The target, an actinomycete protein containing an RNA polymerase sigma factor 70 region 4 type 2 domain: MDVRADEDEFVAFVGDVEPRLRRALVALRGADRGRDAAAEALAWAWEHWAEVRRMQNPAGYLYRVGQSRSRARRIRLLPARAEAAPPDSIDLVRALRTLTERQRTAVVLVHGCGWSYDDVAEALEVSKSSVGTHVQRGLERLRDELGEEQA

The starting design, a 67-residue minibinder: SSDEEEDAENEAEAAAILDELAALPGPGKFLNKFIPEAREELQSPDRDVRHVAVMLTNIVGPLFLHP

Folding the sequences together gives this model.
């Protein structure tokens, strides 16, 4: 097998997957941890390219790899959006924190990042119907949290 | 690059959502503060700030534009 052909295929794969994976991990883990997690997941994907290239839902799988291989729980000195942490942005982030981890991940990936239910089901290791339930319950909770703060 | 084209598409879609939210009658305290800040963040030179603004807007849209 031509090593250069594998490299070309992997580069195309990275071009497709990296932006979605990085945005997801940054959104859920913060900028530093998210970028590190995405880089770790893609390094793993190269090492295991024979398996990754055959996966049904590689983005979801690599999300899990990035989460599990995050090296450090770094103390965040600044929020992910340093100048974007005014009181109202804090209120939305606070509302997101009231969700369970699965609800928050499902809402962020499906609505925030545009992931398919298949990819999110792989990322969370749940059924597609469970993803739907997590999204629905997450949105209901957010409406309650944000509606109670109306003037 | 294709990454920059995708960013531009996502940012344009988020801007359209913000326009729809701004057109709601009586948007309330949260949206009155969220919309102008999200619009400013979409214009940030920092790519990460723009990505987070897109992500948050995509979550907020379904919360308030639900039929």
């Amino acid at each position: 097998m031509d090593v250069r052909a594998d490299e070309d295929e992997f580069v195309a794969f990275v071009g497709d997957v990296e932006p979605r994976l990085r945005r997801a991990l940054v959104a859920l883990r913060g900028a530093d941890r998210g970028r590190d997690a995405a880089a770790e997941a893609l390094a793993w994907a190269w090492e295991h390219w024979a398996e990754v290239r055959r996966m049904q839902n590689p983005a979801g799988y690599l999300y899990r790899v990035g989460q599990s291989r995050s090296r450090a729980r770094r103390i965040r000195l600044l929020p992910a959006r340093a100048e974007a942490a005014p009181p109202d942005s804090i209120d939305l982030v606070r509302a997101l924190r009231t969700l369970t981890e699965r609800q928050r991940t499902a809402v962020v990936l499906v609505h925030g990042c545009g992931w398919s239910y298949d990819d999110v089901a792989e990322a969370l290791e749940v059924s597609k119907s469970s993803v739907g339930t997590h999204v629905q319950r997450g949105l209901e909770r957010l409406r309650d949290e944000l509606g109670e703060e109306q003037a | 690059s294709s990454d920059e084209e995708e960013d531009a598409e996502n940012e344009a879609e988020a801007a359209a959502i913000l326009d729809e939210l701004a057109a709601l009658p009586g948007p309330g305290k949260f949206l009155n503060k969220f919309i102008p800040e999200a619009r400013e963040e979409l214009q940030s030179p920092d790519r990460d700030v723009r990505h987070v603004a897109v992500m948050l807007t995509n979550i907020v849209g379904p919360l308030f534009l639900h039929p």

The binder has three helices. Helix 3 lies across a largely hydrophobic surface that includes target L92, V108, L139 and L142, with target R143 alongside. Acidic binder residues meet a positive patch formed by target R22, R23 and R35.

All structures and outcomes here are computed rather than measured, and real binding may differ. Each step mutates the parent sequence, the best design so far. Residues belong to the binder unless labelled as the target's.

## Step 1: L56F

Q: L56, in helix 3, rests against target L92. Is L56F predicted to be favourable for binding?

A: It is predicted to be neutral, and the parent sequence stays. The ring also reaches target V93, but the E6 salt bridge to target R23 and N58's contacts with target G112 disappear, perhaps cancelling any gain.

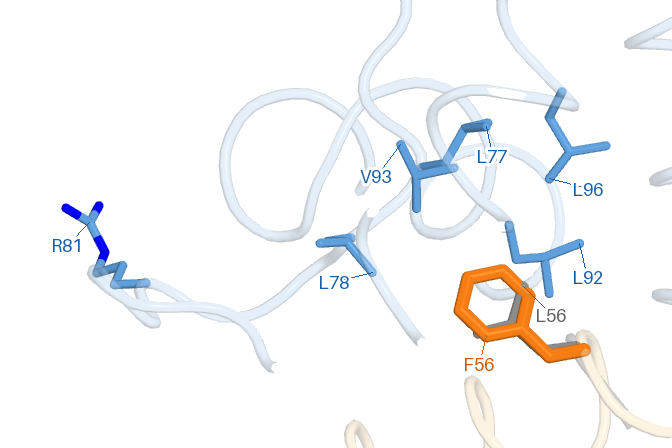
L56F, with the old side chain in gray, the new in orange, and target residues including L92 and V93 in blue. The close-ups each come from a single predicted structure, whose polar contacts are dashed; the text counts only contacts that most of the models share.

## Step 2: P27K

Q: Loop residue P27 has no lasting target contact. Would P27K make a stronger or weaker candidate?

A: Neither; it seems equivalent in the model and is dropped. Lysine finds no steady partner either.

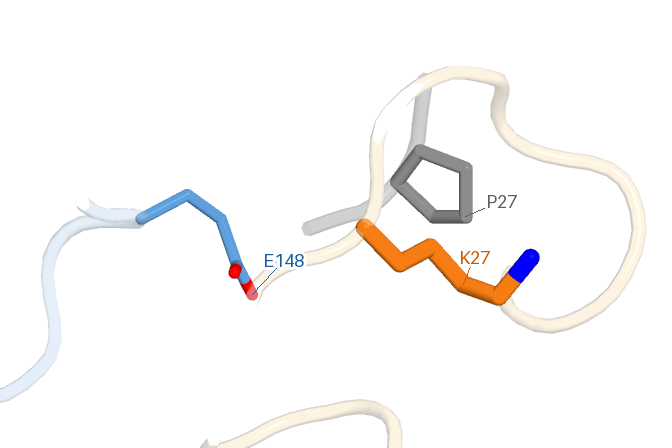
P27K with target E148.

## Step 3: N58S

Q: N58, in helix 3, sits against target G112 and hydrogen-bonds to its backbone. Is N58S neutral?

A: No, it is predicted to be detrimental and is dropped. Serine only grazes target H111 and G112, and is probably too short to keep the hydrogen bond.

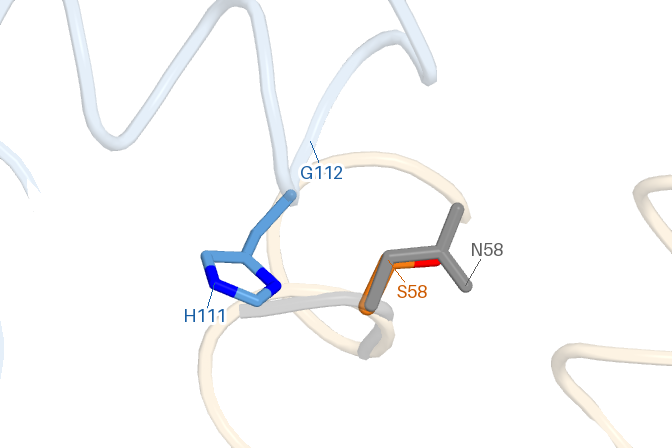
N58S with target H111 and G112.

## Step 4: L56Q

Q: L56 contacts target L92. Is the L56Q variant expected to bind more tightly than the parent sequence?

A: Yes, tighter binding is predicted, and L56Q is carried forward. Glutamine still touches target L92, so the contacts do not explain the gain. A partly exposed position might suit its polar tip better than leucine or phenylalanine.

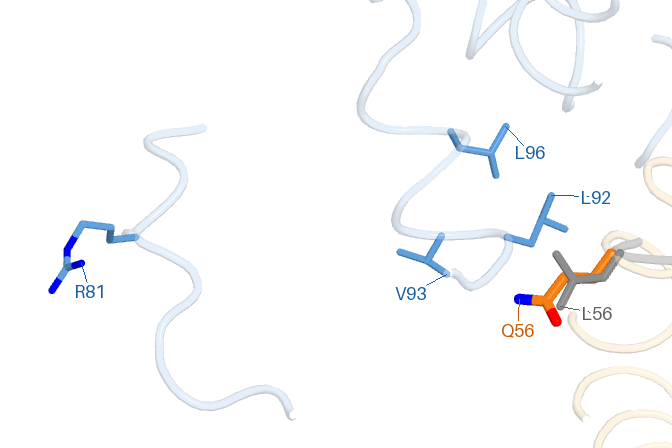
L56Q with target R81, L92, V93 and L96.

## Step 5: P27K

Q: P27 still lacks a steady partner. If the new parent sequence carried P27K, would predicted binding strengthen?

A: No, it is expected to stay about the same, and proline remains. Lysine brushes target Q150 and F64 settles against that residue, to no evident benefit.

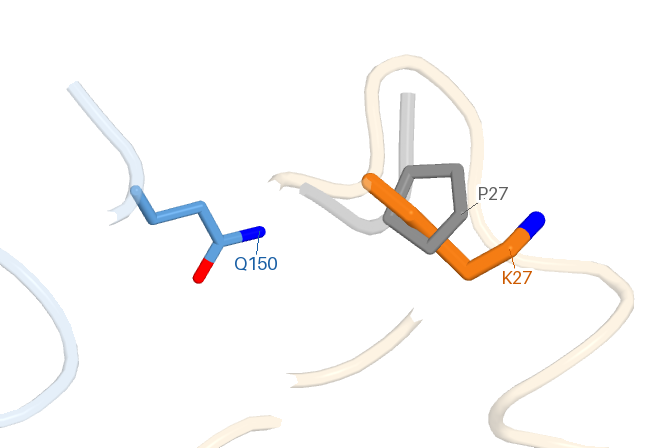
P27K with target Q150.

## Step 6: D3Y

Q: D3, in helix 1, now lies against target P19. Is D3Y favourable?

A: The prediction is neutral, so D3 stays. Tyrosine also meets target P19, and its extra bulk appears to add nothing.

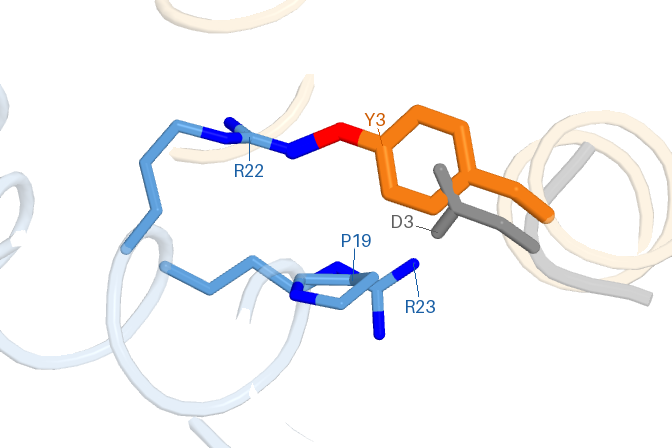
D3Y with target P19, R22 and R23.

## Step 7: V60W

Q: V60, in helix 3, touches target L92. Would V60W make a stronger or weaker candidate?

A: Much weaker, the model suggests, and it is dropped. Tryptophan reaches target L92, A95, L142 and L146, but F30 loses target L92 and P62 loses its backbone hydrogen bond to target R143. The large ring probably crowds its neighbours out of position.

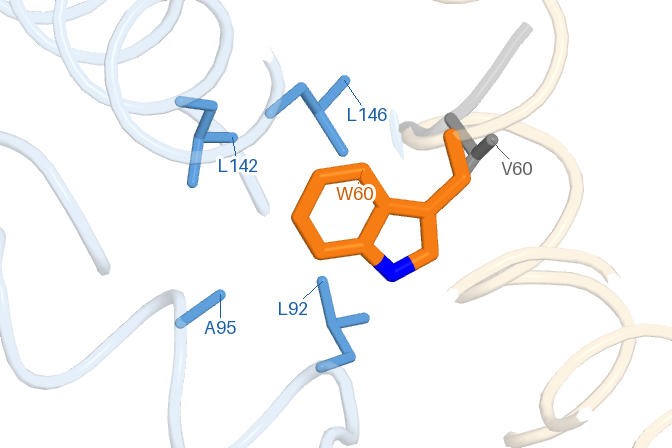
V60W with target L92, A95, L142 and L146.

## Step 8: F64L

Q: F64, in helix 3, leans on target L146. Is F64L neutral?

A: Yes, as computed, and the parent sequence stays. Leucine makes no lasting contact, and P62's backbone bond to target R143 goes too. The ring seems to contribute little.

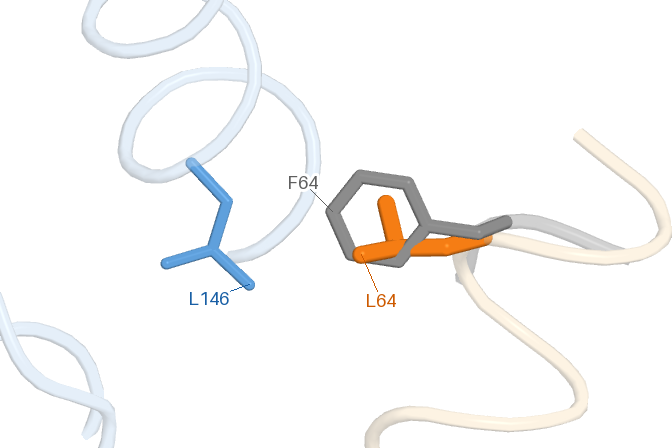
F64L with target L146.

## Step 9: K29E

Q: K29, in helix 2, hydrogen-bonds to the backbone of target D88. Is K29E predicted to bind more tightly?

A: No, about as tightly in the model, so K29 stays. Glutamate loses that bond and merely skims target Q150, suggesting that neither the bond nor the charge matters much.

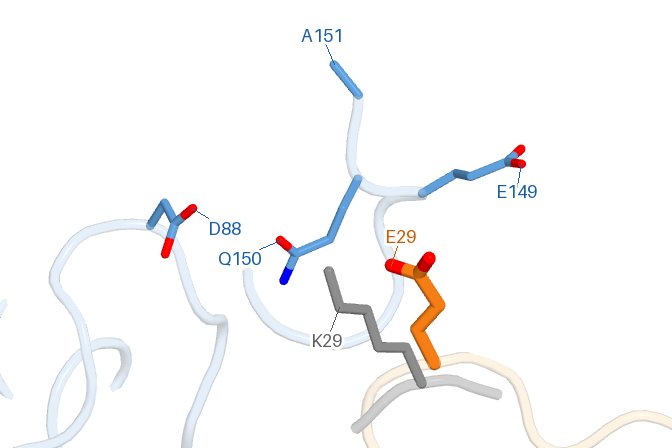
K29E with target D88, E149, Q150 and A151.

## Step 10: F30W, D48Y and L63Q

Q: F30, in helix 2, contacts target D91, L92 and L146. In helix 3, D48 forms salt bridges with target R22 and R35, while L63 nestles against target L139, L142 and R143. Would F30W, D48Y and L63Q together strengthen predicted binding?

A: No, it is expected to weaken greatly, and all are dropped. W30 shifts to target I90, L146 and Q150, Y48 trades the salt bridges for contact with target V26, and Q63 hardly engages. Lost hydrophobic packing and charge pairing are plausible causes, but no single mutation can be blamed.

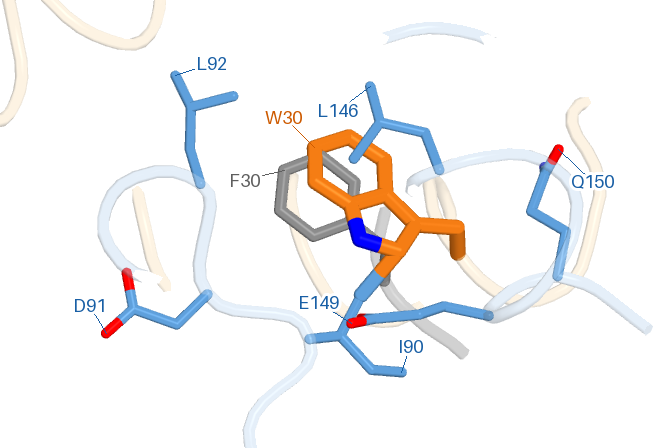
F30W with target I90, D91, L92, L146 and Q150.

## Step 11: P62E

Q: P62, in helix 3, makes a backbone hydrogen bond to target R143. Is P62E favourable?

A: Yes, it is predicted to be favourable and joins the parent sequence. Glutamate keeps the bond and lies against target H111 and L139. Elsewhere, P27 and F64 engage target Q150, and D48 reaches target A31. Replacing proline may let the helix sit more regularly.

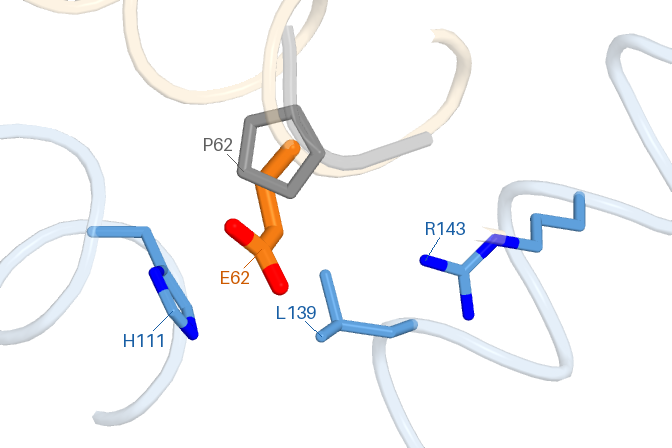
P62E with target H111, L139 and R143.

## Step 12: G26S, P27T and L31H

Q: P27's backbone hydrogen-bonds to target Q150, which loop residue G26 and helix 2's L31 lightly touch. Would G26S, P27T and L31H make a stronger or weaker candidate?

A: Neither; the variant is modelled as equivalent and is dropped. None of the new residues holds a target contact, suggesting that target Q150 offers little.

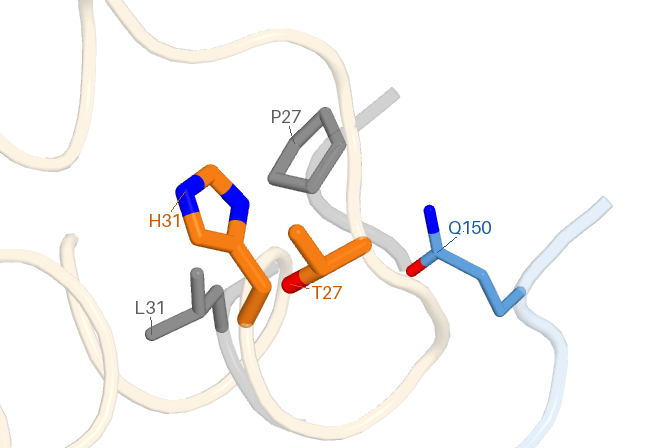
P27T and L31H with target Q150.

## Step 13: L31T, L63D and P67K

Q: L31 grazes target Q150, L63 sits against target L139, L142 and R143, and terminal P67 brushes target R143. Are L31T, L63D and P67K neutral together?

A: No, they are predicted to be very detrimental and are dropped. D63 gains a salt bridge to target R143 but leaves target L139, while E62 and H66 lose their backbone bonds to target R143. T31 still grazes target Q150, and K67 has no steady partner. Charge in a hydrophobic patch may contribute, though this step does not isolate it.

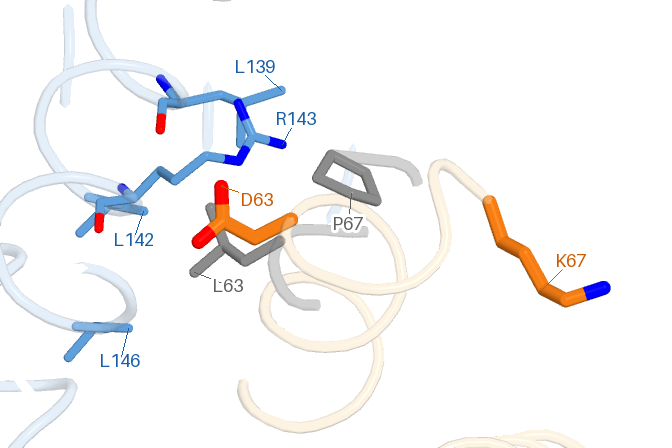
L63D and P67K with target L139, L142, R143 and L146.

## Step 14: E62W

Q: E62 touches target H111 and L139, and its backbone bonds to target R143. Is E62W expected to bind more tightly?

A: No, predicted binding is similar, so E62 stays. Tryptophan keeps the packing without the bond. The earlier gain therefore probably owes more to replacing proline than to adding charge.

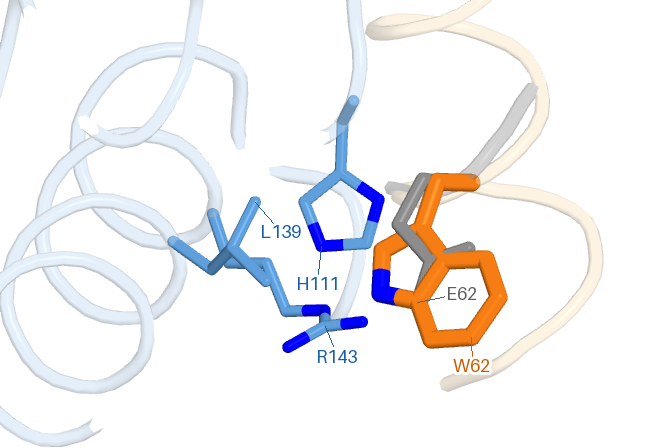
E62W with target H111, L139 and R143.

## Step 15: K29L, F30K and D48Q

Q: K29 skims target E149 and Q150, and F30 rests on target D91, L92 and L146. D48 touches target V26 and A31 and pairs with target R35. Would K29L, F30K and D48Q strengthen predicted binding?

A: No, it is expected to weaken, and the parent sequence stays. L29 and K30 make only glancing contacts, and Q48 keeps just target V26. Losing the aromatic packing, the salt bridge or both could explain this.

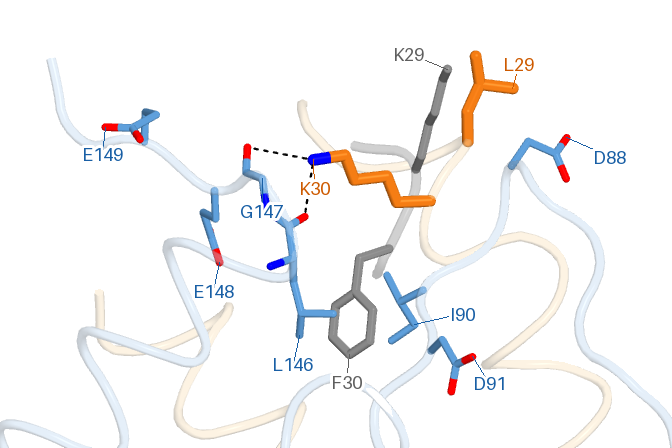
F30K and K29L with target D88, I90, D91 and L146.

## Step 16: P27K

Q: In this parent sequence, P27's backbone bonds to target Q150. Is P27K favourable here?

A: It is computed to be neutral and is not kept. Lysine has no steady contact, so the bond appears dispensable, although D3 also gains a salt bridge to target R23.

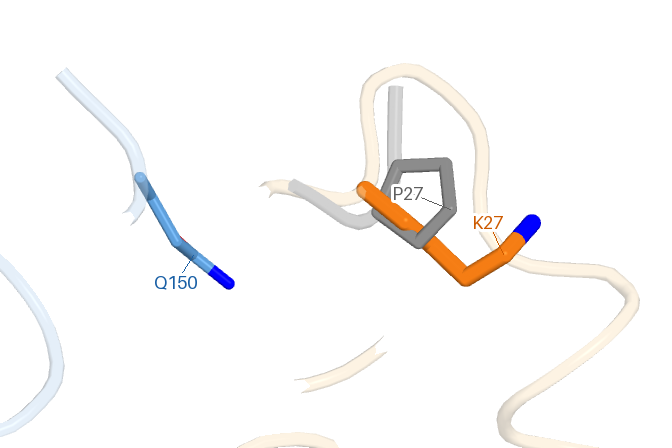
P27K with target Q150.

## Step 17: L63D

Q: L63 lies against target L139, L142 and R143. Would L63D alone make a stronger or weaker candidate?

A: Weaker, by prediction, so leucine stays. Aspartate forms a salt bridge with target R143 but loses target L139, and the backbone bonds from positions 62 and 63 to target R143 disappear. The charge pair apparently cannot replace leucine's hydrophobic fit. The loss is smaller than in step 13, suggesting that L31T, P67K or both add harm there.

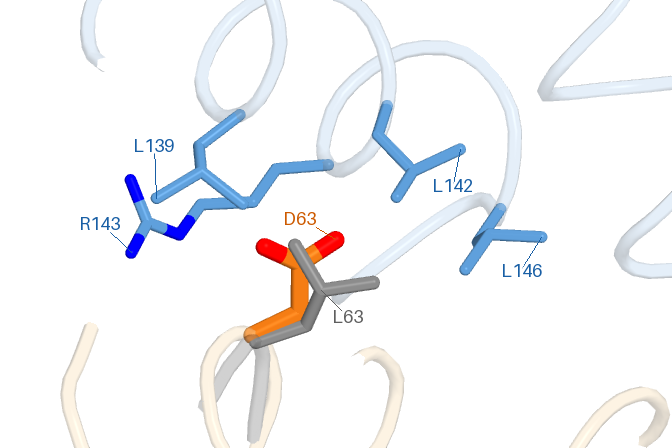
L63D with target L139, L142, R143 and L146.

## Step 18: P27K, R47Q and H51N

Q: P27's backbone bonds to target Q150. In helix 3, R47 sits near the similarly charged target R22 and R23, and H51 rests on target R23. Are P27K, R47Q and H51N neutral together?

A: No, they are predicted to be beneficial, and all are carried forward. Q47 hydrogen-bonds to target R35, and N51 to target R22 while still touching target R23. D3 gains salt bridges to target R22 and R23, and K27 only brushes target E149. Less repulsion and better polar pairing probably help. P27K alone is neutral, which points towards the other mutations without separating them.

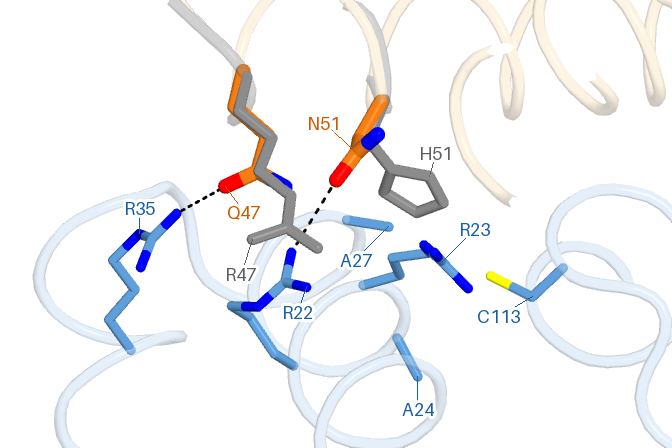
H51N and R47Q with target R22, R23 and R35.

## Step 19: L31R

Q: L31, in helix 2, now has no lasting target contact. Is L31R predicted to bind more tightly?

A: No, about as tightly in the model, and it is dropped. Arginine likewise finds no partner.

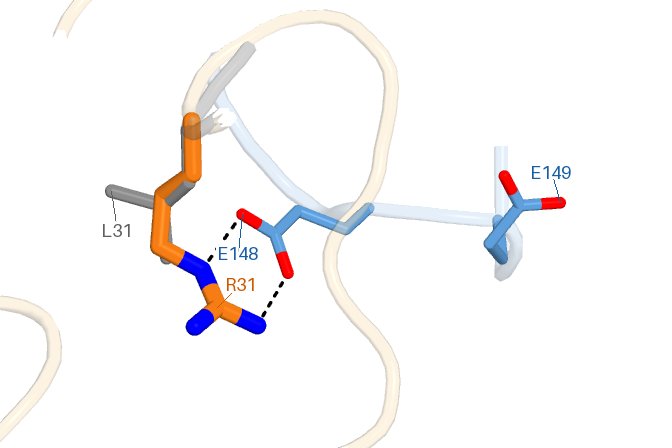
L31R with target E148 and E149.

## The resulting design

The best design comes from step 18. It carries P27K, R47Q, H51N, L56Q and P62E, and is predicted to be far better than the start, with a confidently modelled interface.

Its sequence: SSDEEEDAENEAEAAAILDELAALPGKGKFLNKFIPEAREELQSPDQDVRNVAVMQTNIVGELFLHP

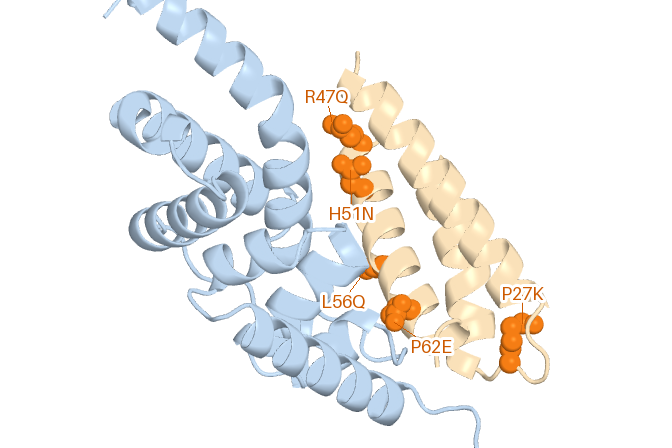
The final complex, with the target in pale blue, the binder in pale orange and the mutated side chains as orange spheres.

## What this target wants

The predictions favour a hydrophobic face on helix 3, with compact V60 against target L92 and L63 against target L139 and L142. M55 and I59 cover target V108 and G112, and helix 2's F30 meets target L92 and L146, though these three are not tested individually.

Around that face, the predictions favour polar side chains: asparagine at 58 to reach the backbone of target G112, and glutamine at 56. At 62, glutamate is preferred to proline, and tryptophan does about as well. Near target R22, R23 and R35, the favoured design combines acidic D3, E6, D7 and D48 with neutral amides at 47 and 51.

The predictions argue against great bulk at 60, aspartate at 63, a shortened side chain at 58 and, less certainly, positive charge at 47 or replacing F30 and D48 together. The single mutations tried at 3, 27, 29, 31 and 64 make little predicted difference.